The target is an anti-sigma regulatory factor, a Ser/Thr protein kinase from Streptosporangium saharense. The binding site is mostly helical, with an acidic stretch, a hydrophobic patch and a proline-rich loop.

The target sequence, possibly one domain of the protein: MAELAFCLPDLPDVRDFAEAHAVQGGMTRERLADFLVAVNEVATNAVTHGHPTAKAVMRIWCVGRTLVVEVHDEGHWDPETPPGETPPAPFATSGMGLWVARMVSSDIRFETGAAGTFITMFFKV

The starting binder, a 121-residue nanobody: QVQLVESGGGLVQAGGSLRLSCAASGFTSSHSFVAWYRQAPGKEREWVAAISMNSGITRYADSVKGRFTISRDNAKNTVYLQMNSLKPEDTAVYYCNVIVVRPGFKFGPYWGQGTQVTVSA

Predicted starting complex, target first:
Amino acid sequence: MAELAFCLPDLPDVRDFAEAHAVQGGMTRERLADFLVAVNEVATNAVTHGHPTAKAVMRIWCVGRTLVVEVHDEGHWDPETPPGETPPAPFATSGMGLWVARMVSSDIRFETGAAGTFITMFFKV
Amino acid sequence: QVQLVESGGGLVQAGGSLRLSCAASGFTSSHSFVAWYRQAPGKEREWVAAISMNSGITRYADSVKGRFTISRDNAKNTVYLQMNSLKPEDTAVYYCNVIVVRPGFKFGPYWGQGTQVTVSA
Repeated sequence: MAELAFCLPDLPDVRDFAEAHAVQGGMTRERLADFLVAVNEVATNAVTHGHPTAKAVMRIWCVGRTLVVEVHDEGHWDPETPPGETPPAPFATSGMGLWVARMVSSDIRFETGAAGTFITMFFKV
Repeated sequence: QVQLVESGGGLVQAGGSLRLSCAASGFTSSHSFVAWYRQAPGKEREWVAAISMNSGITRYADSVKGRFTISRDNAKNTVYLQMNSLKPEDTAVYYCNVIVVRPGFKFGPYWGQGTQVTVSA
């Protein structure tokens, strides 16, 4: 398991960190582009929906041929509907990034509670 | 300027097939995600299928799985929706939509004008 703590200015480093682990895990160039979009949108969500100085942690590991990416932030996200189950409504100005993350991952899970919010993405490699 | 033109709609009997096209211009296919939506009279527009123009990964709404196939031709900047085993409840105006999402850049959603599909009993 690899771990990176970050805030908003660190997003380029987050992408580099995620890219390195995805390449090491054998992800193809075509899938890597979609993967980095998903990572960027989830990481951006984590550091923009909390306090102005919001911090988050990305954790990456493999289970067999699955790359797992977890993003944890201290915020509370209480969506009206379960995230990741359906695309955003037409003409929505938000949710495009999470829709893409759901589309390109094998699975995406959301958990929120006293320890904050966890978004976990699963990618077959 | 980005333009999306849907075509291929029409009248078809239940059990029949249609192939919709969404031809795009004014942007490159890289980092773009194309989706089909439909809107029946008196109903909200609902998502049908989507494809990544990068990886070719596809997703489908449960109501169309096994009957509809989304595909792409990156050389023509076009996305297709093959609709088989059509049912009267598939009757709707079908819209394609494109978004471009990459780090530091989001573009869209852009919508086409729609194409009518009518499935008679």

On the target, D34 and E41 mark the acidic stretch, M96, W99, V100, M103 and V104 form the hydrophobic patch, and P87 through F91 make the loop. Numbering runs sequentially along each chain, with no antibody scheme. All structures and outcomes here are computed predictions that have not been measured. Each variant is built on the best design so far, called the template.

## Variant 1: F107L

Relative to the template, F107L makes the predicted interaction neither stronger nor weaker. Neither side chain at this CDR3 position holds a steady contact with the target, which probably explains the indifference. The swap is not kept.

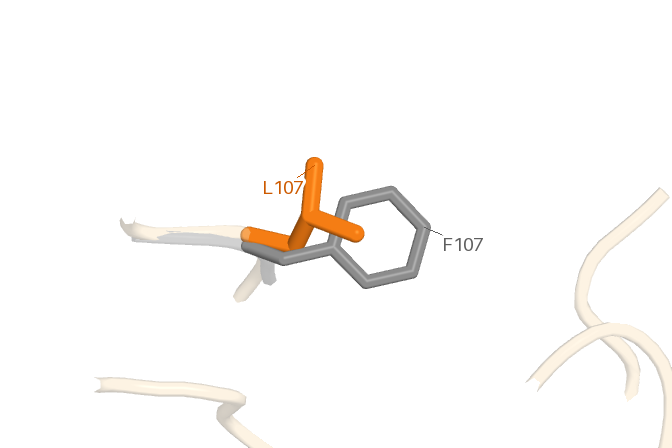
F107L, with the old side chain gray and the new one orange; target residues, blue in other close-ups, are too distant to appear. Here and below, any dashes link polar atoms that lie close in one sampled model; the text goes by what most predictions agree on, which may be fewer bonds.

## Variant 2: S55G/R59P/I99L

I'd call S55G/R59P/I99L a heavy loser for predicted binding. In the template's CDR2, S55 hydrogen-bonds to target D34, and R59 to the backbone of target M103 and S105. In CDR3, I99 rests on target M96. Glycine and proline cannot supply those side-chain bonds, but the variant has no reliable modelled placement, and no single swap can be blamed.

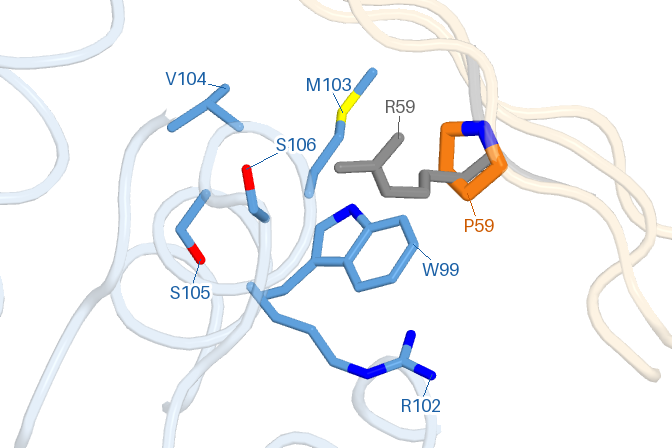
R59P laid onto the template's pose, beside target W99 and R102 through S106.

## Variant 3: R59F/P103V/G108P

R59F/P103V/G108P behaves as a badly compromised binder in the prediction. Phenylalanine lacks the hydrogen-bond donors of binder R59. The CDR3 swaps replace P103, which lies against target R15 and N40, and G108, which grazes target M96. With the new binding position uncertain and three swaps made together, the cause stays open.

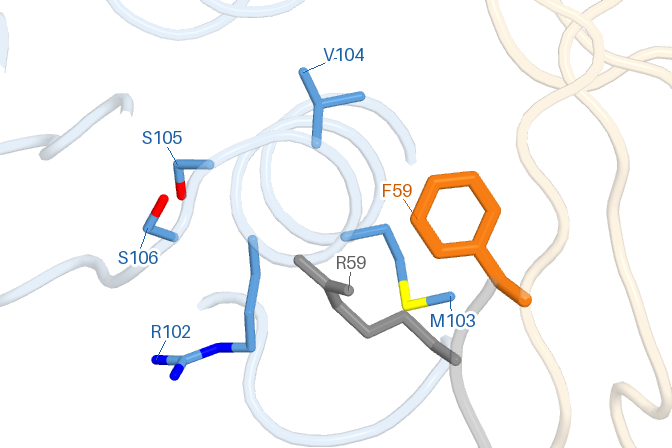
R59F beside target R102 through S106.

## Variant 4: S52Y

With S52Y, the binder is expected to grip the target far worse. Like serine, this CDR2 tyrosine hydrogen-bonds to target D34, and it adds packing against D34 and V104. But the binder shifts: its F33, A50 and S55 each lose a contact, and its R59 nears the like charge of target R102. The ring seems too bulky here.

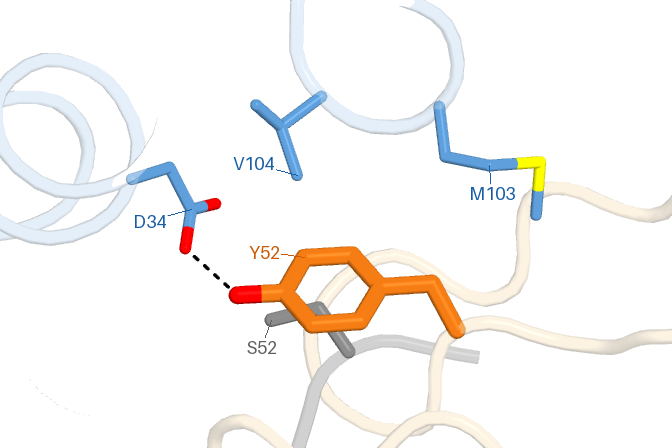
S52Y with target D34, M103 and V104.

## Variant 5: R59L

The R59L variant's predicted affinity drops sharply. This time the arginine changes alone, and that is enough to leave the binder without a dependable placement. Leucine could in principle pack against target M103, but its side chain cannot donate hydrogen bonds to the backbone of M103 and S105. Those bonds are probably an anchor.

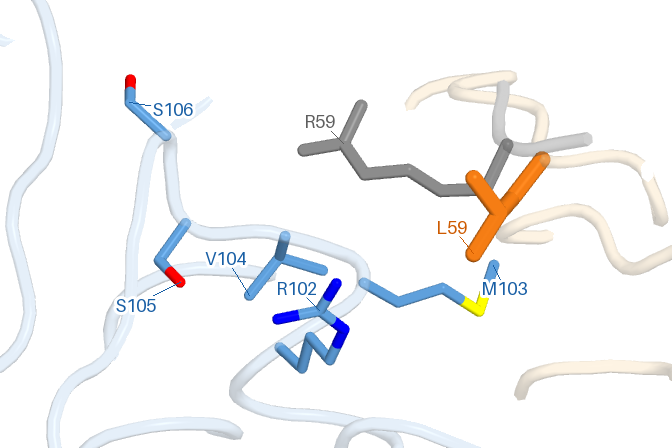
R59L next to target R102 through S106.

## Variant 6: H31I

If we introduce H31I, we see looser predicted binding. The CDR1 histidine only brushes target A33 and V37, and isoleucine makes no lasting contact. Binder F33 trades target D34 for V37, while binder P103 and K106 lose their packing on target N40 and M96, respectively. The cost may therefore be indirect.

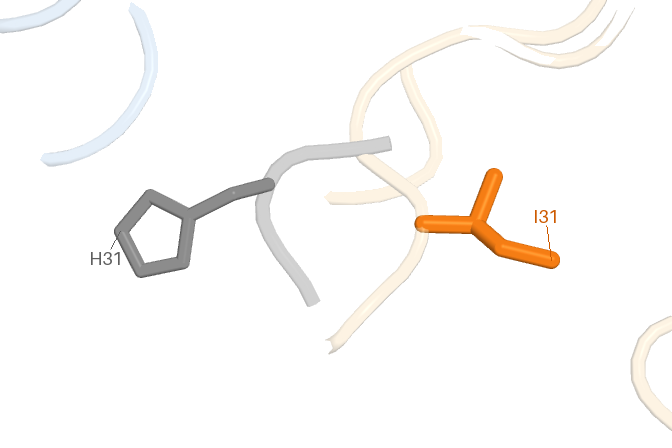
H31I, with the old binder laid onto the new pose and no target residue close enough to draw.

## Variant 7: G108S

Relative to the template, still the starting design, G108S makes the computed interaction stronger. Glycine only skims target M96, and serine has no steady contact, so the benefit seems to arise elsewhere.

Binder H31 now packs against target A33 and hydrogen-bonds to D34, while binder N54 moves its bond from target D34 to the E30 backbone. Binder V101 and P103 let go of target E41 and R15, respectively. Serine is less flexible than glycine and may favor a different CDR3 shape. This variant becomes the template.

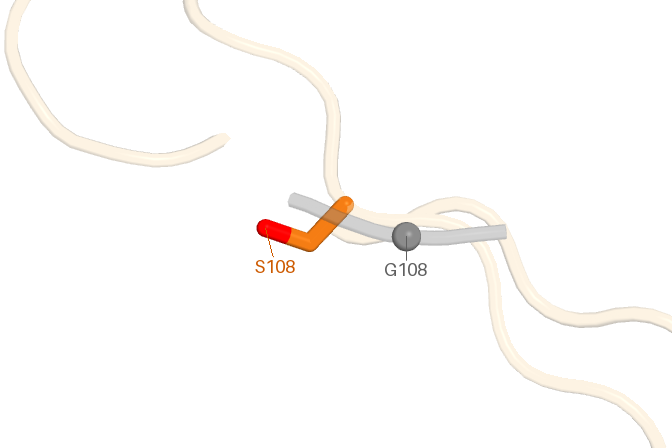
G108S, with no target residue near enough to show.

## Variant 8: F33P

I'd call F33P a big loser for modelled binding. The CDR1 phenylalanine spans target D34, V100, M103 and V104, whereas proline reaches only V100 and M103. Binder S52 and S55 also lose their hydrogen bonds to target D34. The aromatic ring likely both covers the hydrophobic patch and helps position CDR2.

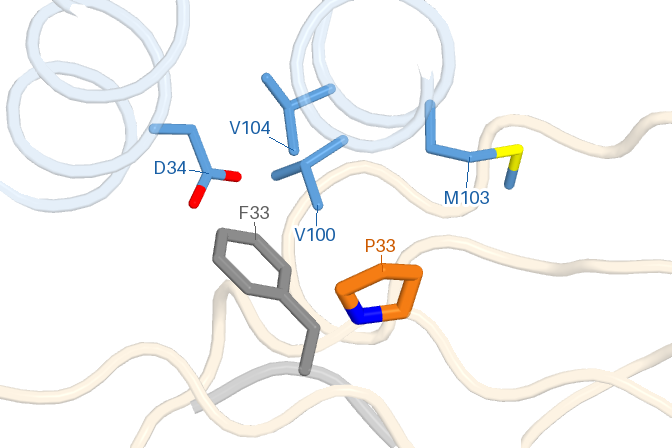
F33P facing target D34, V100, M103 and V104.

## Variant 9: S55K

S55K is predicted to behave as a severely compromised binder. The serine hydrogen-bonds to target D34 and tucks against R31. Lysine might seem a good partner for aspartate, but no trustworthy complex emerges. Its length, or its positive charge near target R31, could be the trouble.

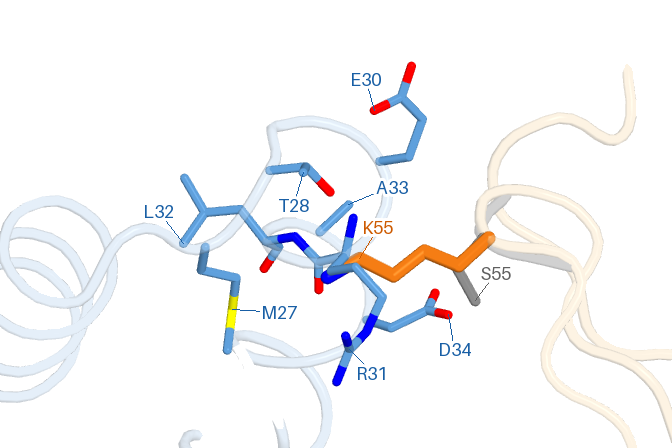
S55K laid onto the template's pose, among target residues including E30, R31 and D34.

## Variant 10: S52Y

With S52Y, now alongside G108S, the modelled binder again grips far worse. Tyrosine keeps the bond to target D34 and presses on D34 and V104. Despite added packing elsewhere, binder H31 comes off target A33, binder F33 off target D34, and binder N54 off the target E30 backbone. Crowding remains the likely explanation.

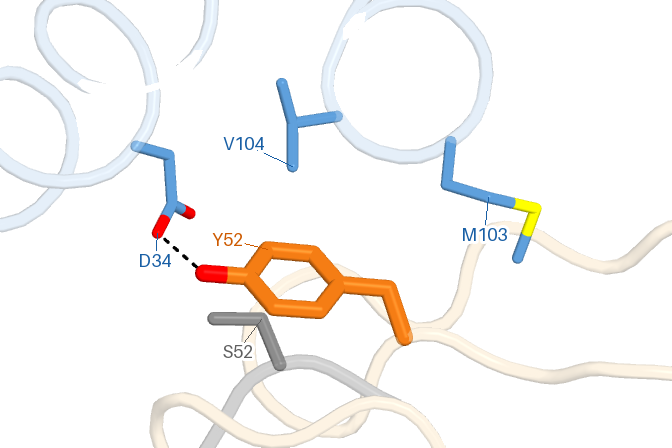
S52Y beside target D34, M103 and V104.

## Variant 11: I57L/F107L/P109G

The I57L/F107L/P109G variant's predicted affinity increases. Oddly, each swapped position touches less of the target. In CDR2, L57 keeps target V104 but drops R31. In CDR3, F107 now reaches target V37, E41, M96 and G97 in the template, and leucine retains only E41 and M96. Binder G109 merely grazes target M96, where proline sat against it.

Meanwhile, binder A50 gains target W99 and binder I99 gains target V100, suggesting a better seat on the hydrophobic patch. No swap can take the credit alone, and all three join the template.

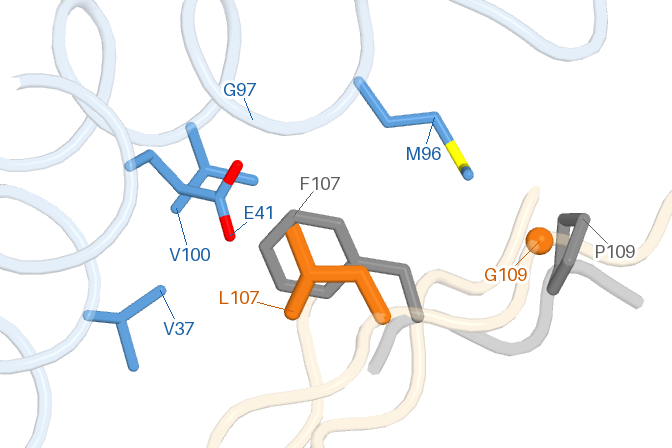
F107L and P109G with target V37, E41, M96, G97 and V100.

## Variant 12: F105W

If we introduce F105W, predicted binding holds steady. Both aromatic side chains at this CDR3 position lie against target R15, L36, V37 and N40. The larger ring finds no new partner, and the template keeps phenylalanine.

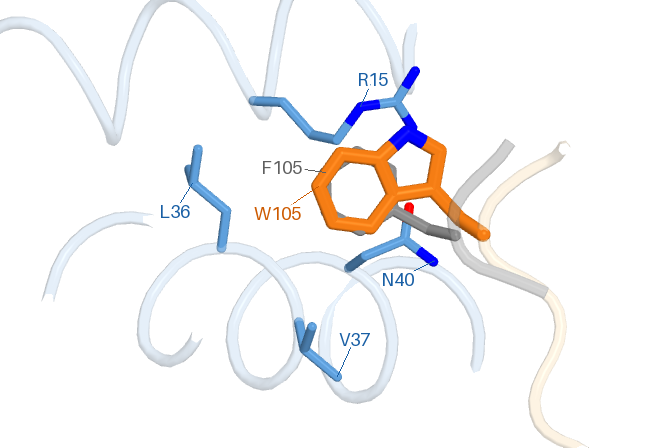
F105W against target R15, L36, V37 and N40.

## Variant 13: N54Y

Relative to the template, N54Y leaves the computed interaction about as strong. This CDR2 position exchanges a hydrogen bond to the target E30 backbone for packing against E30 and A33. The trade appears to be even, and the swap is not carried forward.

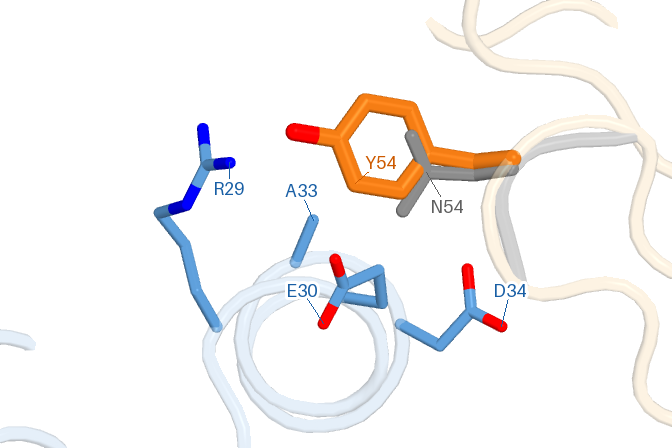
N54Y near target R29, E30, A33 and D34.

## Variant 14: I51F/F105L/G109W

I'd call I51F/F105L/G109W a loser for predicted binding. Binder position 51, in CDR2, loses its faint touch on target M103, while binder L105 keeps the phenylalanine's partners. Binder W109 settles on target M96, but binder L107 moves from there to target V37, and binder A50 loses target W99. The tryptophan may displace its neighbors, though the swaps' effects cannot be separated.

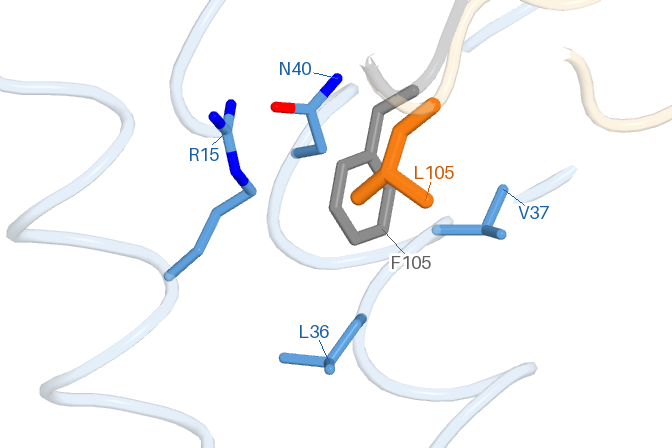
F105L with target R15, L36, V37 and N40.

## Variant 15: S52D/L57M/L107Y

S52D/L57M/L107Y behaves as a much poorer binder in the prediction. Binder D52 puts a negative charge beside target D34 in place of a hydrogen bond, and binder S55 loses its bond there too. Binder M57 only brushes target M103, V104 and S105, giving up firm contact with V104. Binder Y107 gains a hydrogen bond to target E41 and packing on V37 and G97. Repulsion between the aspartates is a plausible culprit, but it is not tested alone.

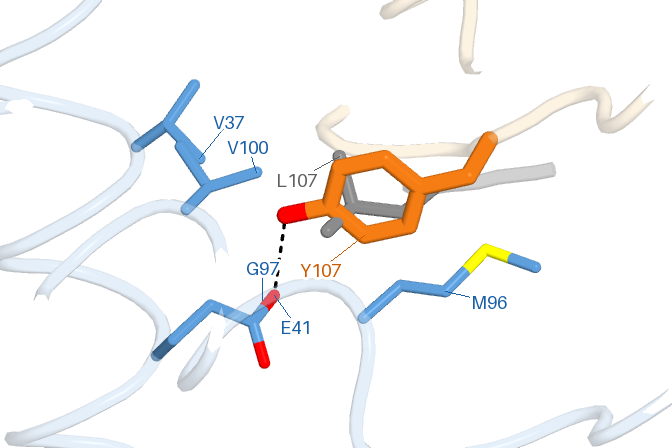
L107Y with target V37, E41, M96, G97 and V100.

## What this target wants

The best design is variant 11, which carries I57L/F107L/G108S/P109G and is predicted to bind far better than the start, with a confidently modelled interface.

Its sequence: QVQLVESGGGLVQAGGSLRLSCAASGFTSSHSFVAWYRQAPGKEREWVAAISMNSGLTRYADSVKGRFTISRDNAKNTVYLQMNSLKPEDTAVYYCNVIVVRPGFKLSGYWGQGTQVTVSA

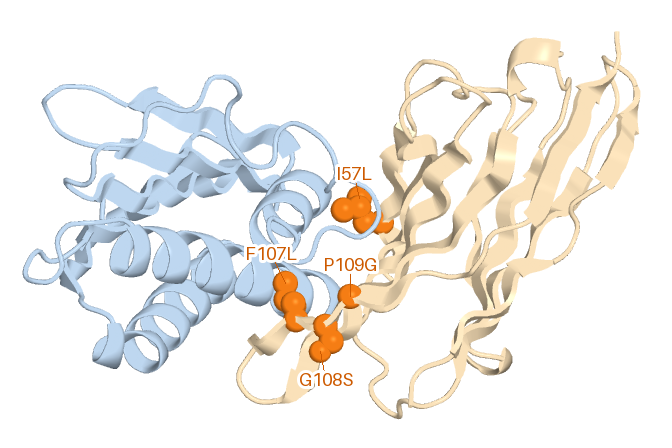
The final complex, with the target pale blue, the binder pale orange and side chains that differ from the start as orange spheres.

Around target D34, the predictions favor compact hydrogen-bond donors: binder S52 and S55, supported by H31. They also favor arginine at binder 59, bonding to the backbone of target M103 and S105.

The target's hydrophobic patch suits an aromatic ring at binder 33, surrounded by the binder's nonpolar W47, A50, L57, I99 and L107. Framework residues Y37, R45, W47 and W111 cover the target's proline-rich loop, though none is varied here. In CDR3, the predictions favor S108, and L107 and G109 as a package with CDR2's L57. Binder 105 accepts phenylalanine or tryptophan, and binder 54 asparagine or tyrosine.

The changes to avoid in the binder are bulk at 52, lysine at 55, proline at 33, isoleucine at 31, loss of R59 and probably a negative charge facing target D34. Extra contacts at one position are a poor guide to predicted binding, so judge each swap by what happens across the whole interface.